# Mutational analysis of a minibinder against catalase

The target was catalase from Hyphomicrobiales.

Target sequence: MHRFQSRGLGAATAPQSTVPPRSVIEPIEDIRASFIDKFQKRRIEAGEKPAERAVFRKQHGAAKGKLMVADECPPKLRRGLWQGGPYEVWMRWSSDVPPNIPDQNNNTLGFALKLFGVKGPTLATDNPLASTADLIFQNSDIFFVDNAQEMAAISSGDETNAFTAIHKRSLLILNEMAKEERSLAAARYYSTLPYAVGEEIVKYRLIAAQAVQTVAPGPSPVYLAEDIRARLKAGAISFVMEAQTFVDDSVTPLDRATERWEETISPFVPVARLVISSQDIDQAGQAAYGEGLAFSPWRTLYENRPLGSIAEARRISYPASAAVRRSLNGQPMEEPDHPR

Starting binder sequence: FGMHFLLDQALHSKQAKQQFKHVLELTQWFGREGKKNASKADRAEIEKLLAQAKETIKQLLAQHGTKDDKKQLELIAKLLSIMQKVINLYFKNQ

In silico complex, binder last:
Amino acid sequence: MHRFQSRGLGAATAPQSTVPPRSVIEPIEDIRASFIDKFQKRRIEAGEKPAERAVFRKQHGAAKGKLMVADECPPKLRRGLWQGGPYEVWMRWSSDVPPNIPDQNNNTLGFALKLFGVKGPTLATDNPLASTADLIFQNSDIFFVDNAQEMAAISSGDETNAFTAIHKRSLLILNEMAKEERSLAAARYYSTLPYAVGEEIVKYRLIAAQAVQTVAPGPSPVYLAEDIRARLKAGAISFVMEAQTFVDDSVTPLDRATERWEETISPFVPVARLVISSQDIDQAGQAAYGEGLAFSPWRTLYENRPLGSIAEARRISYPASAAVRRSLNGQPMEEPDHPR
Amino acid sequence: FGMHFLLDQALHSKQAKQQFKHVLELTQWFGREGKKNASKADRAEIEKLLAQAKETIKQLLAQHGTKDDKKQLELIAKLLSIMQKVINLYFKNQ
């Protein structure tokens, strides 16, 4: 029997099988092969050194901070990760382009957090006893395809070409995902895909805790890194982590990632606060530490697990990409248990 | 996954020429629809961008079968930037 697609109403009750249905297994392998065997490994065979991630290759900076549950966090969301902390955090900002591409190209931003001091076994495949959990964000609340089957159709098939399979709507969404960002401190970051929180299902957002003044980007091709460096030298940066809750599959769909969960239907409420203390992100070893981390949305507690078919594809693709990179760069295969 | 990944896949396909013909056709569609209600300045800008897209695609197809990954990705980013500008002008003139 196929494992049921994860849905909010049943996701947090008795444990279910983590083996995906056959209708999802084949697309997941196609996606993994495309990312790793075609995209990542081809660059390495062409001489890329050191080996880079499959996606989000341009790092802007790495920083340390703290994440703590907000006083406003609703009781029903105080499950798993949101019962613990404060957490020490290491984070990585990135863009989904090669490092030599200028920031003026309005690239999709990534923001990944690694929480330390997590209690309980995680779903991480490299070390289930690890005391870490990852939260992964990008600056778009929607994705350009709905599910893993659509993603695989773009990347596989003997008659399928990437842009032959893509619709005009997908291009509009991809364009929205590649918007101008003047500062990493001002951008809004979204989990994009849904996650369990105990018996609830949410999508997350990170937004600045207070208004952030910005200026139009200058000519520097690394102006995002320069901006965040200057801001963190000048003081602390804070974000509020918010959650919007599943209502039903028609208006807050779990596996139709092109469809926004409208705030007027499901409002965002605070669940946690991220504080990034003043620091010099250029201090020796800090950028390299961030570049060496491996993030996965599946490095988390069962109660906080990612949901949907794209999340199932990420379960395989993220660790496989990290293993290739770390093996070739001579890095440890396991994540650190303690913050740097 | 981003549009950079999709264009890279298209460039390395055995059907790269067909793939970039389709990319150009989609870009031209947004350009034509964007021009329907556009100012004279916006129409001229769309026409300039479509010419640039065509030239960039020509340069990308000349990279088919090469191992110059950095050049390929630079041209992909250039094409993406052009496509984004055409789509933005389409939105502006809806």

All structures and binding changes were computed from modelled interfaces rather than measured.

## 1. Positions 1 and 91

The first mutant carried tryptophan in place of Phe1 and isoleucine in place of Phe91. Binder Phe1 had rested against target Ile31, Phe35, Phe143, Phe144 and Met151, and Phe91 against target Leu172. Predicted binding was far stronger, and this mutant became the baseline.

Trp1 occupied the same hydrophobic patch and added a backbone hydrogen bond to target Asp96, while Ile91 still met Leu172. Neither mutation could be credited alone.

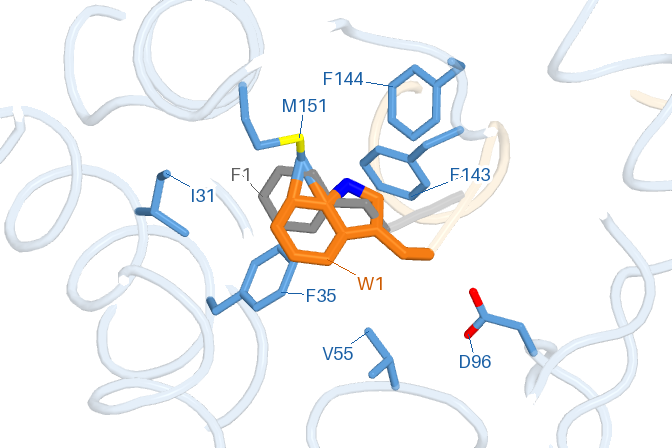
Tryptophan (orange) in place of Phe1 (gray), with target residues (blue) including Phe35, Asp96 and Phe143. Each close-up shows one of several predicted models, with close polar atoms joined by dashes; the discussion ignores those that don't recur across predictions.

## 2. Positions 5 and 19

Valine in place of Phe5 was combined with methionine in place of Gln19. Phe5 had contacted target Phe35, Phe39 and Ser155, while Gln19 hydrogen-bonded to the target backbone at Thr160, Ala162 and Phe163. The calculation disfavored the pair.

Val5 no longer reached Ser155, and Met19 lay against target Gly157 and Phe163 without hydrogen bonding. Short, branched valine may have suited helix 1 poorly, or methionine the polar target backbone.

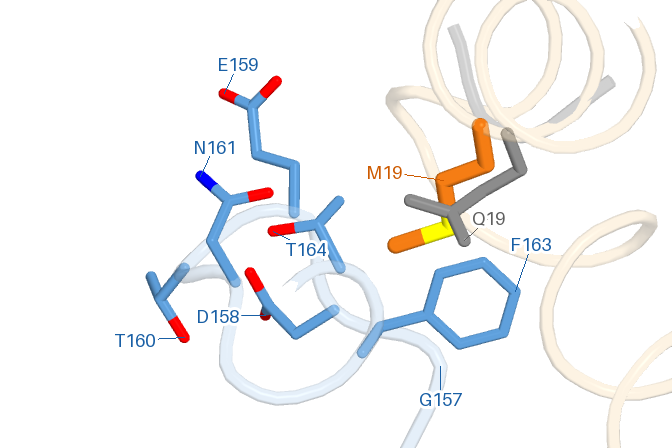
Methionine in place of Gln19, near target Gly157, Thr160 and Phe163.

## 3. Positions 4 and 26

This mutant had methionine in place of His4, which touched target Pro98, and isoleucine in place of Leu26, which touched target Lys168 and Leu171. Predicted binding was weaker than the baseline's.

Met4 retained Pro98, whereas Ile26 reached only Leu171. Isoleucine branches close to the backbone and possibly fitted helix 2 less well.

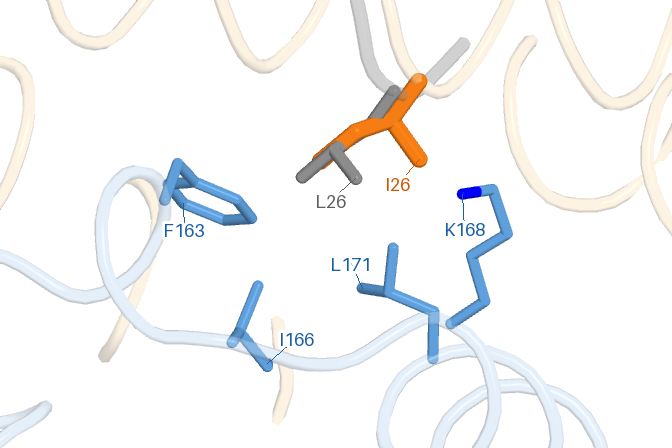
Isoleucine in place of Leu26, beside target Lys168 and Leu171.

## 4. Positions 6 and 9

Helix 1 received glutamine in place of Leu6 and arginine in place of Gln9. Leu6 had lain against target Ile154 and Phe163, and Gln9 had hydrogen-bonded to target Ser34. The mutant was disfavored by the calculation.

Arg9 hydrogen-bonded to the target backbone at Ile154 and Ser155, but Gln6 only grazed Met151 and Ile154. A polar amide on this hydrophobic surface probably cost more than arginine returned.

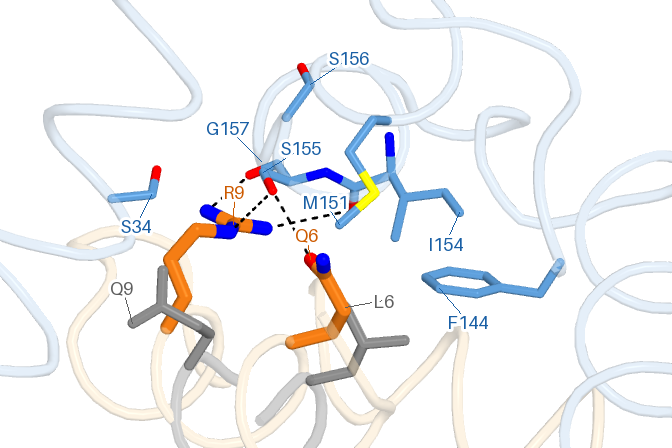
Glutamine in place of Leu6 and arginine in place of Gln9, near target Ser34, Ile154 and Ser155.

## 5. Positions 5 and 7

Leucine was put in place of Phe5, which contacted target Phe35, Phe39 and Ser155, and proline in place of Leu7, which contacted target Phe163. Predicted binding was far weaker.

The binder could not be placed reliably, so its new contacts were unknown. Proline lacks the backbone amide hydrogen that a helix needs and likely disrupted helix 1.

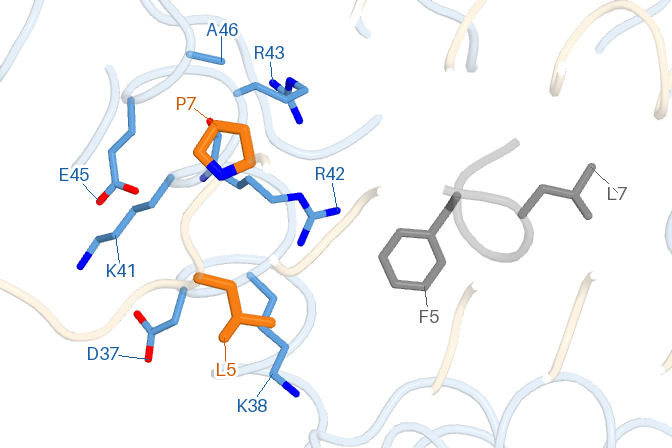
Leucine in place of Phe5 and proline in place of Leu7, overlaid on the baseline pose near target Lys38, Arg42 and Arg43.

## 6. Positions 15 and 30

The mutations were tyrosine in place of Gln15, a loop residue touching target Thr160, and methionine in place of Phe30, which covered target Lys168, Leu171 and Leu172. The calculation strongly disfavored them.

Tyr15 shifted to target Glu159, and Met30 kept the leucines but lost Lys168. A flat ring may have covered this target helix better, although the loop mutation could also have been responsible.

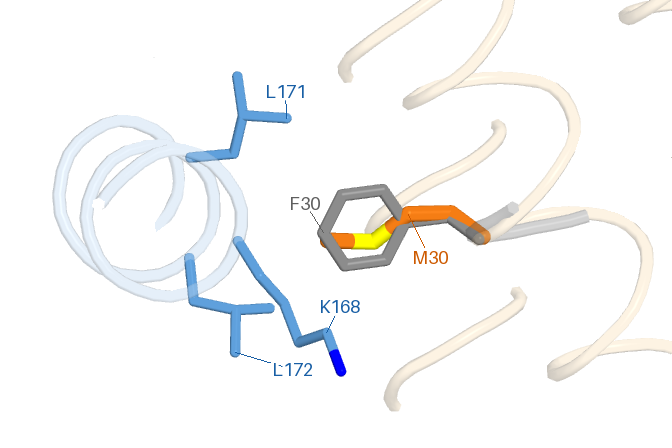
Methionine in place of Phe30, with target Lys168, Leu171 and Leu172.

## 7. Position 3

Leucine in place of Met3 altered a side chain lying against target Phe163, Leu171 and Leu174. Predicted binding was essentially unchanged, and the baseline was retained.

Leu3 lost Leu174, but contacts appeared elsewhere, including binder Met83 with target Leu171. A similarly sized hydrophobic residue apparently sufficed.

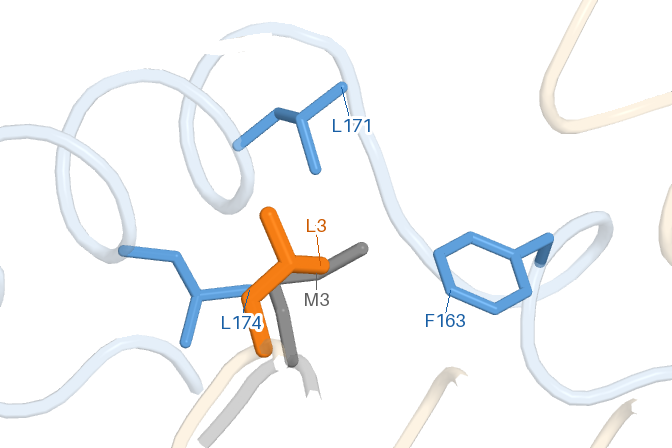
Leucine in place of Met3, with target Phe163, Leu171 and Leu174.

## 8. Positions 1 and 4

Methionine in place of Trp1 accompanied glutamine in place of His4. Trp1 had contacted target Phe35, Phe143, Phe144 and Met151, and His4 target Pro98. The calculation showed no clear preference, so the baseline stood.

Met1 reproduced tryptophan's contacts, including the backbone hydrogen bond to target Asp96, and Gln4 moved to target Val97. Neither position seemed to require a ring.

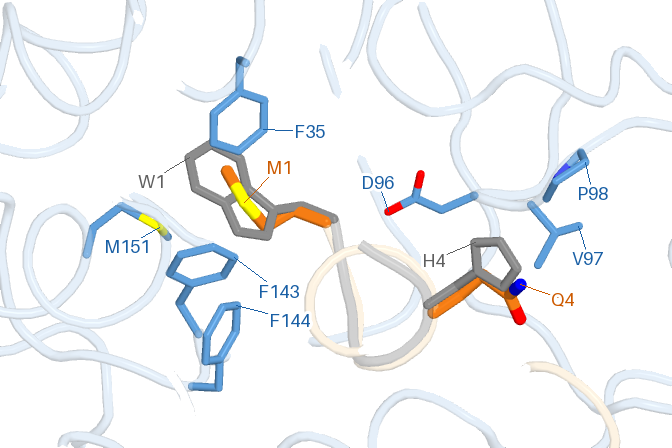
Methionine in place of Trp1 and glutamine in place of His4, near target Asp96, Val97 and Phe143.

## 9. Positions 69 and 73

Helix 4 received valine in place of Asp69, which only brushed target Ala46, and aspartate in place of Leu73, which rested on target Pro98. Predicted binding was stronger, and both mutations entered the baseline.

Asp73 kept Pro98 and formed a salt bridge with target Arg43, which also paired with binder Asp8. Val69 made only marginal contact, so charge pairing was the likelier explanation, though it was not isolated.

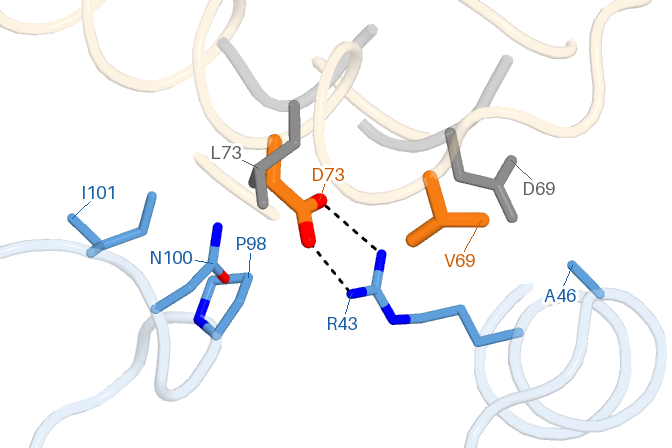
Valine in place of Asp69 and aspartate in place of Leu73, near target Arg43, Ala46 and Pro98.

## 10. Position 80

Tryptophan was introduced in place of Leu80, a helix 4 residue with no consistent target contact. Favored by the calculation, this mutant became the baseline.

Trp80 reached target Leu174 and Asn175, and binder Gln84 gained hydrogen bonds to Asn175 and the backbone of target Ala178. The larger ring probably bridged a gap, outweighing binder Met3's lost contacts with target Leu171 and Leu174.

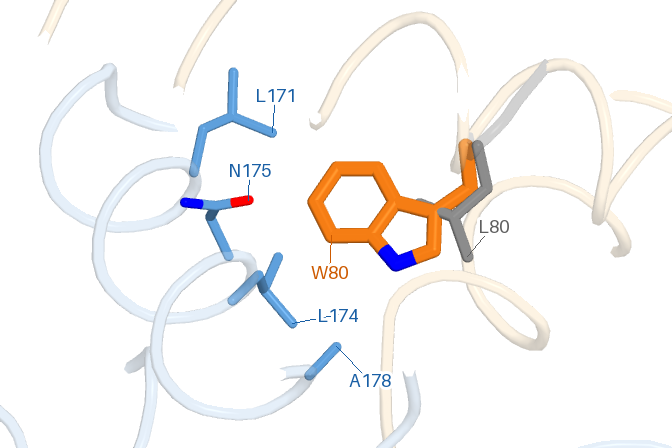
Tryptophan in place of Leu80, beside target Leu174, Asn175 and Ala178.

## 11. Positions 67 and 74

This mutant had glutamate in place of Lys67, which skimmed target Ala46, and alanine in place of Glu74, which skimmed target Asn100 and Ile101. Predicted binding stayed about level, and neither was kept.

Both new side chains remained at the fringe of the interface, where charge presumably mattered little.

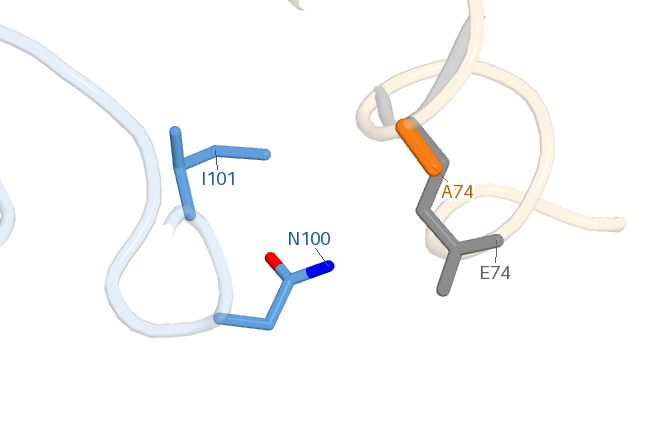
Alanine in place of Glu74, near target Asn100 and Ile101.

## 12. Positions 26 and 73

Glutamate was put in place of both Leu26, which contacted target Lys168 and Leu171, and Asp73, which paired with target Arg43. The calculation was indifferent, leaving the baseline intact.

Glu26 preserved leucine's contacts and added a salt bridge to Lys168, while Glu73 switched to target Arg57. Binder Gln84 lost its hydrogen bond to target Asn175, so gains and losses may have cancelled.

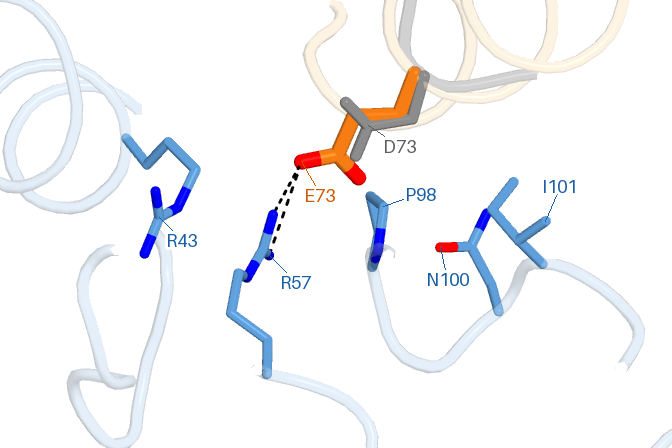
Glutamate in place of Asp73, with target Arg43, Arg57 and Pro98.

## 13. Positions 5 and 23

Methionine in place of Phe5 was paired with tyrosine in place of Val23. Phe5 had touched target Ser34, Phe35, Phe39 and Ser155, and Val23 target Phe163. Predicted binding was comparable, and the baseline remained.

Met5 held Phe35 and Phe39, and Tyr23 moved to target Ile166. Helix 1 lost packing against Phe163 but gained target Leu171 and Leu174, perhaps an even exchange.

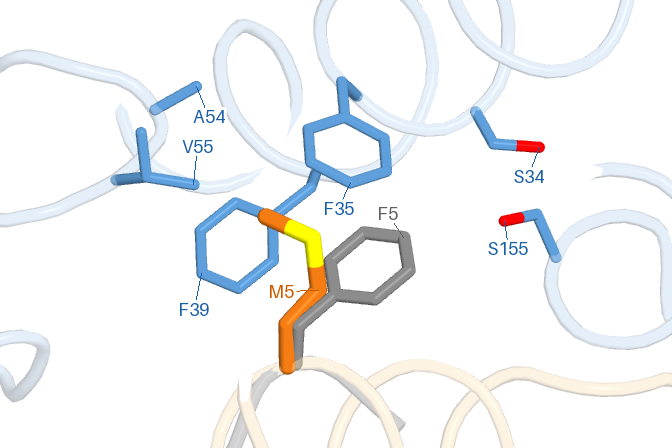
Methionine in place of Phe5, near target Phe35, Phe39 and Ser155.

## 14. Positions 2 and 73

Phenylalanine in place of Gly2, which lightly contacted target Asp96 and Leu174, accompanied glutamate in place of Asp73, the partner of target Arg43. The combination was disfavored by the calculation.

Phe2 reached target Phe143 and Phe144, and Glu73 again paired with target Arg57. Because Glu73 had been tolerated in mutant 12, the likelier cause was crowding or lost flexibility at position 2.

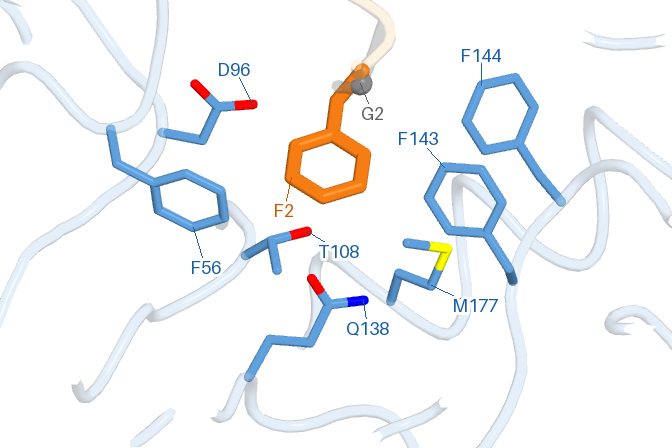
Phenylalanine in place of Gly2, with target Asp96, Phe143 and Phe144.

## 15. Positions 1 and 4

This mutant carried serine in place of Trp1, which lay against target Ile31, Phe35, Val55, Phe143 and Met151, and tyrosine in place of His4, which touched target Pro98. Predicted binding hardly moved, and the baseline stood.

Ser1 lost the hydrophobic contacts but retained backbone hydrogen bonding to target Asp96. Tyr4 spread across target Val97, Pro98 and Ile101, possibly compensating.

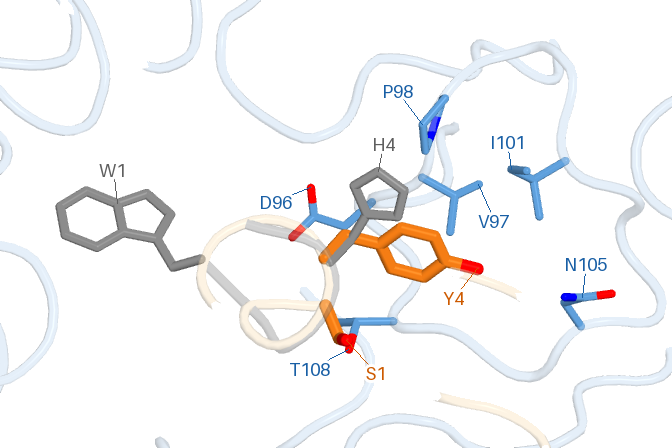
Serine in place of Trp1 and tyrosine in place of His4, near target Asp96, Pro98 and Ile101, with the baseline binder overlaid on the new pose.

## 16. Positions 1 and 19

Valine in place of Trp1 was combined with asparagine in place of Gln19. Trp1 had occupied the hydrophobic patch, and Gln19 had hydrogen-bonded to the target backbone at Thr160 and Phe163. The calculation neither favored nor disfavored the pair, which was not kept.

Val1 contacted target Phe35, Phe144 and Met151 and kept the Asp96 bond. The shorter Asn19 lost glutamine's hydrogen bonds, perhaps offset by one from binder His22 to the Phe163 backbone.

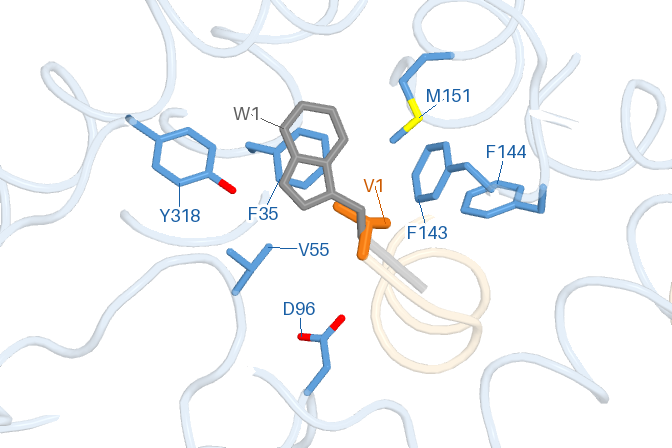
Valine in place of Trp1, near target Phe35, Asp96, Phe144 and Met151.

## Best design and target preferences

Mutant 10 was the best design, with far stronger predicted binding than the start. It carried Trp1, Val69, Asp73, Trp80 and Ile91.

Final binder sequence: WGMHFLLDQALHSKQAKQQFKHVLELTQWFGREGKKNASKADRAEIEKLLAQAKETIKQLLAQHGTKDVKKQDELIAKLWSIMQKVINLYIKNQ

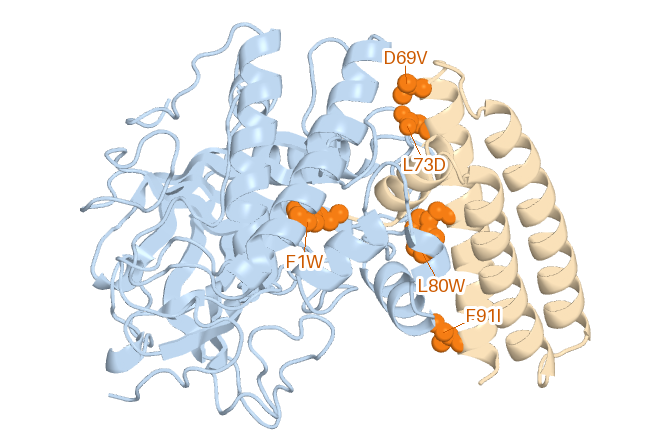
The final complex, with the target pale blue, the binder pale orange and side chains that differ from the start as orange spheres.

The predictions favored a hydrophobic binder face, with Phe5 against target Phe35 and Phe39, Met3, Leu6 and Leu7 around target Phe163, and Phe30 across target Lys168, Leu171 and Leu172. On helix 4, they favored tryptophan at position 80, reaching target Leu174 and Asn175, and an acidic residue at 73, near target Arg43 or Arg57. Binder position 1 accepted varied side chains, with its backbone bonded to target Asp96 in every tolerated replacement.

Disfavored mutants suggested avoiding proline within helix 1, a polar residue at binder position 6, bulk at 2, side chains branched near the backbone at 5 and 26, and loss of the ring at 30. Each was tested alongside another mutation, so these cautions remained inferences.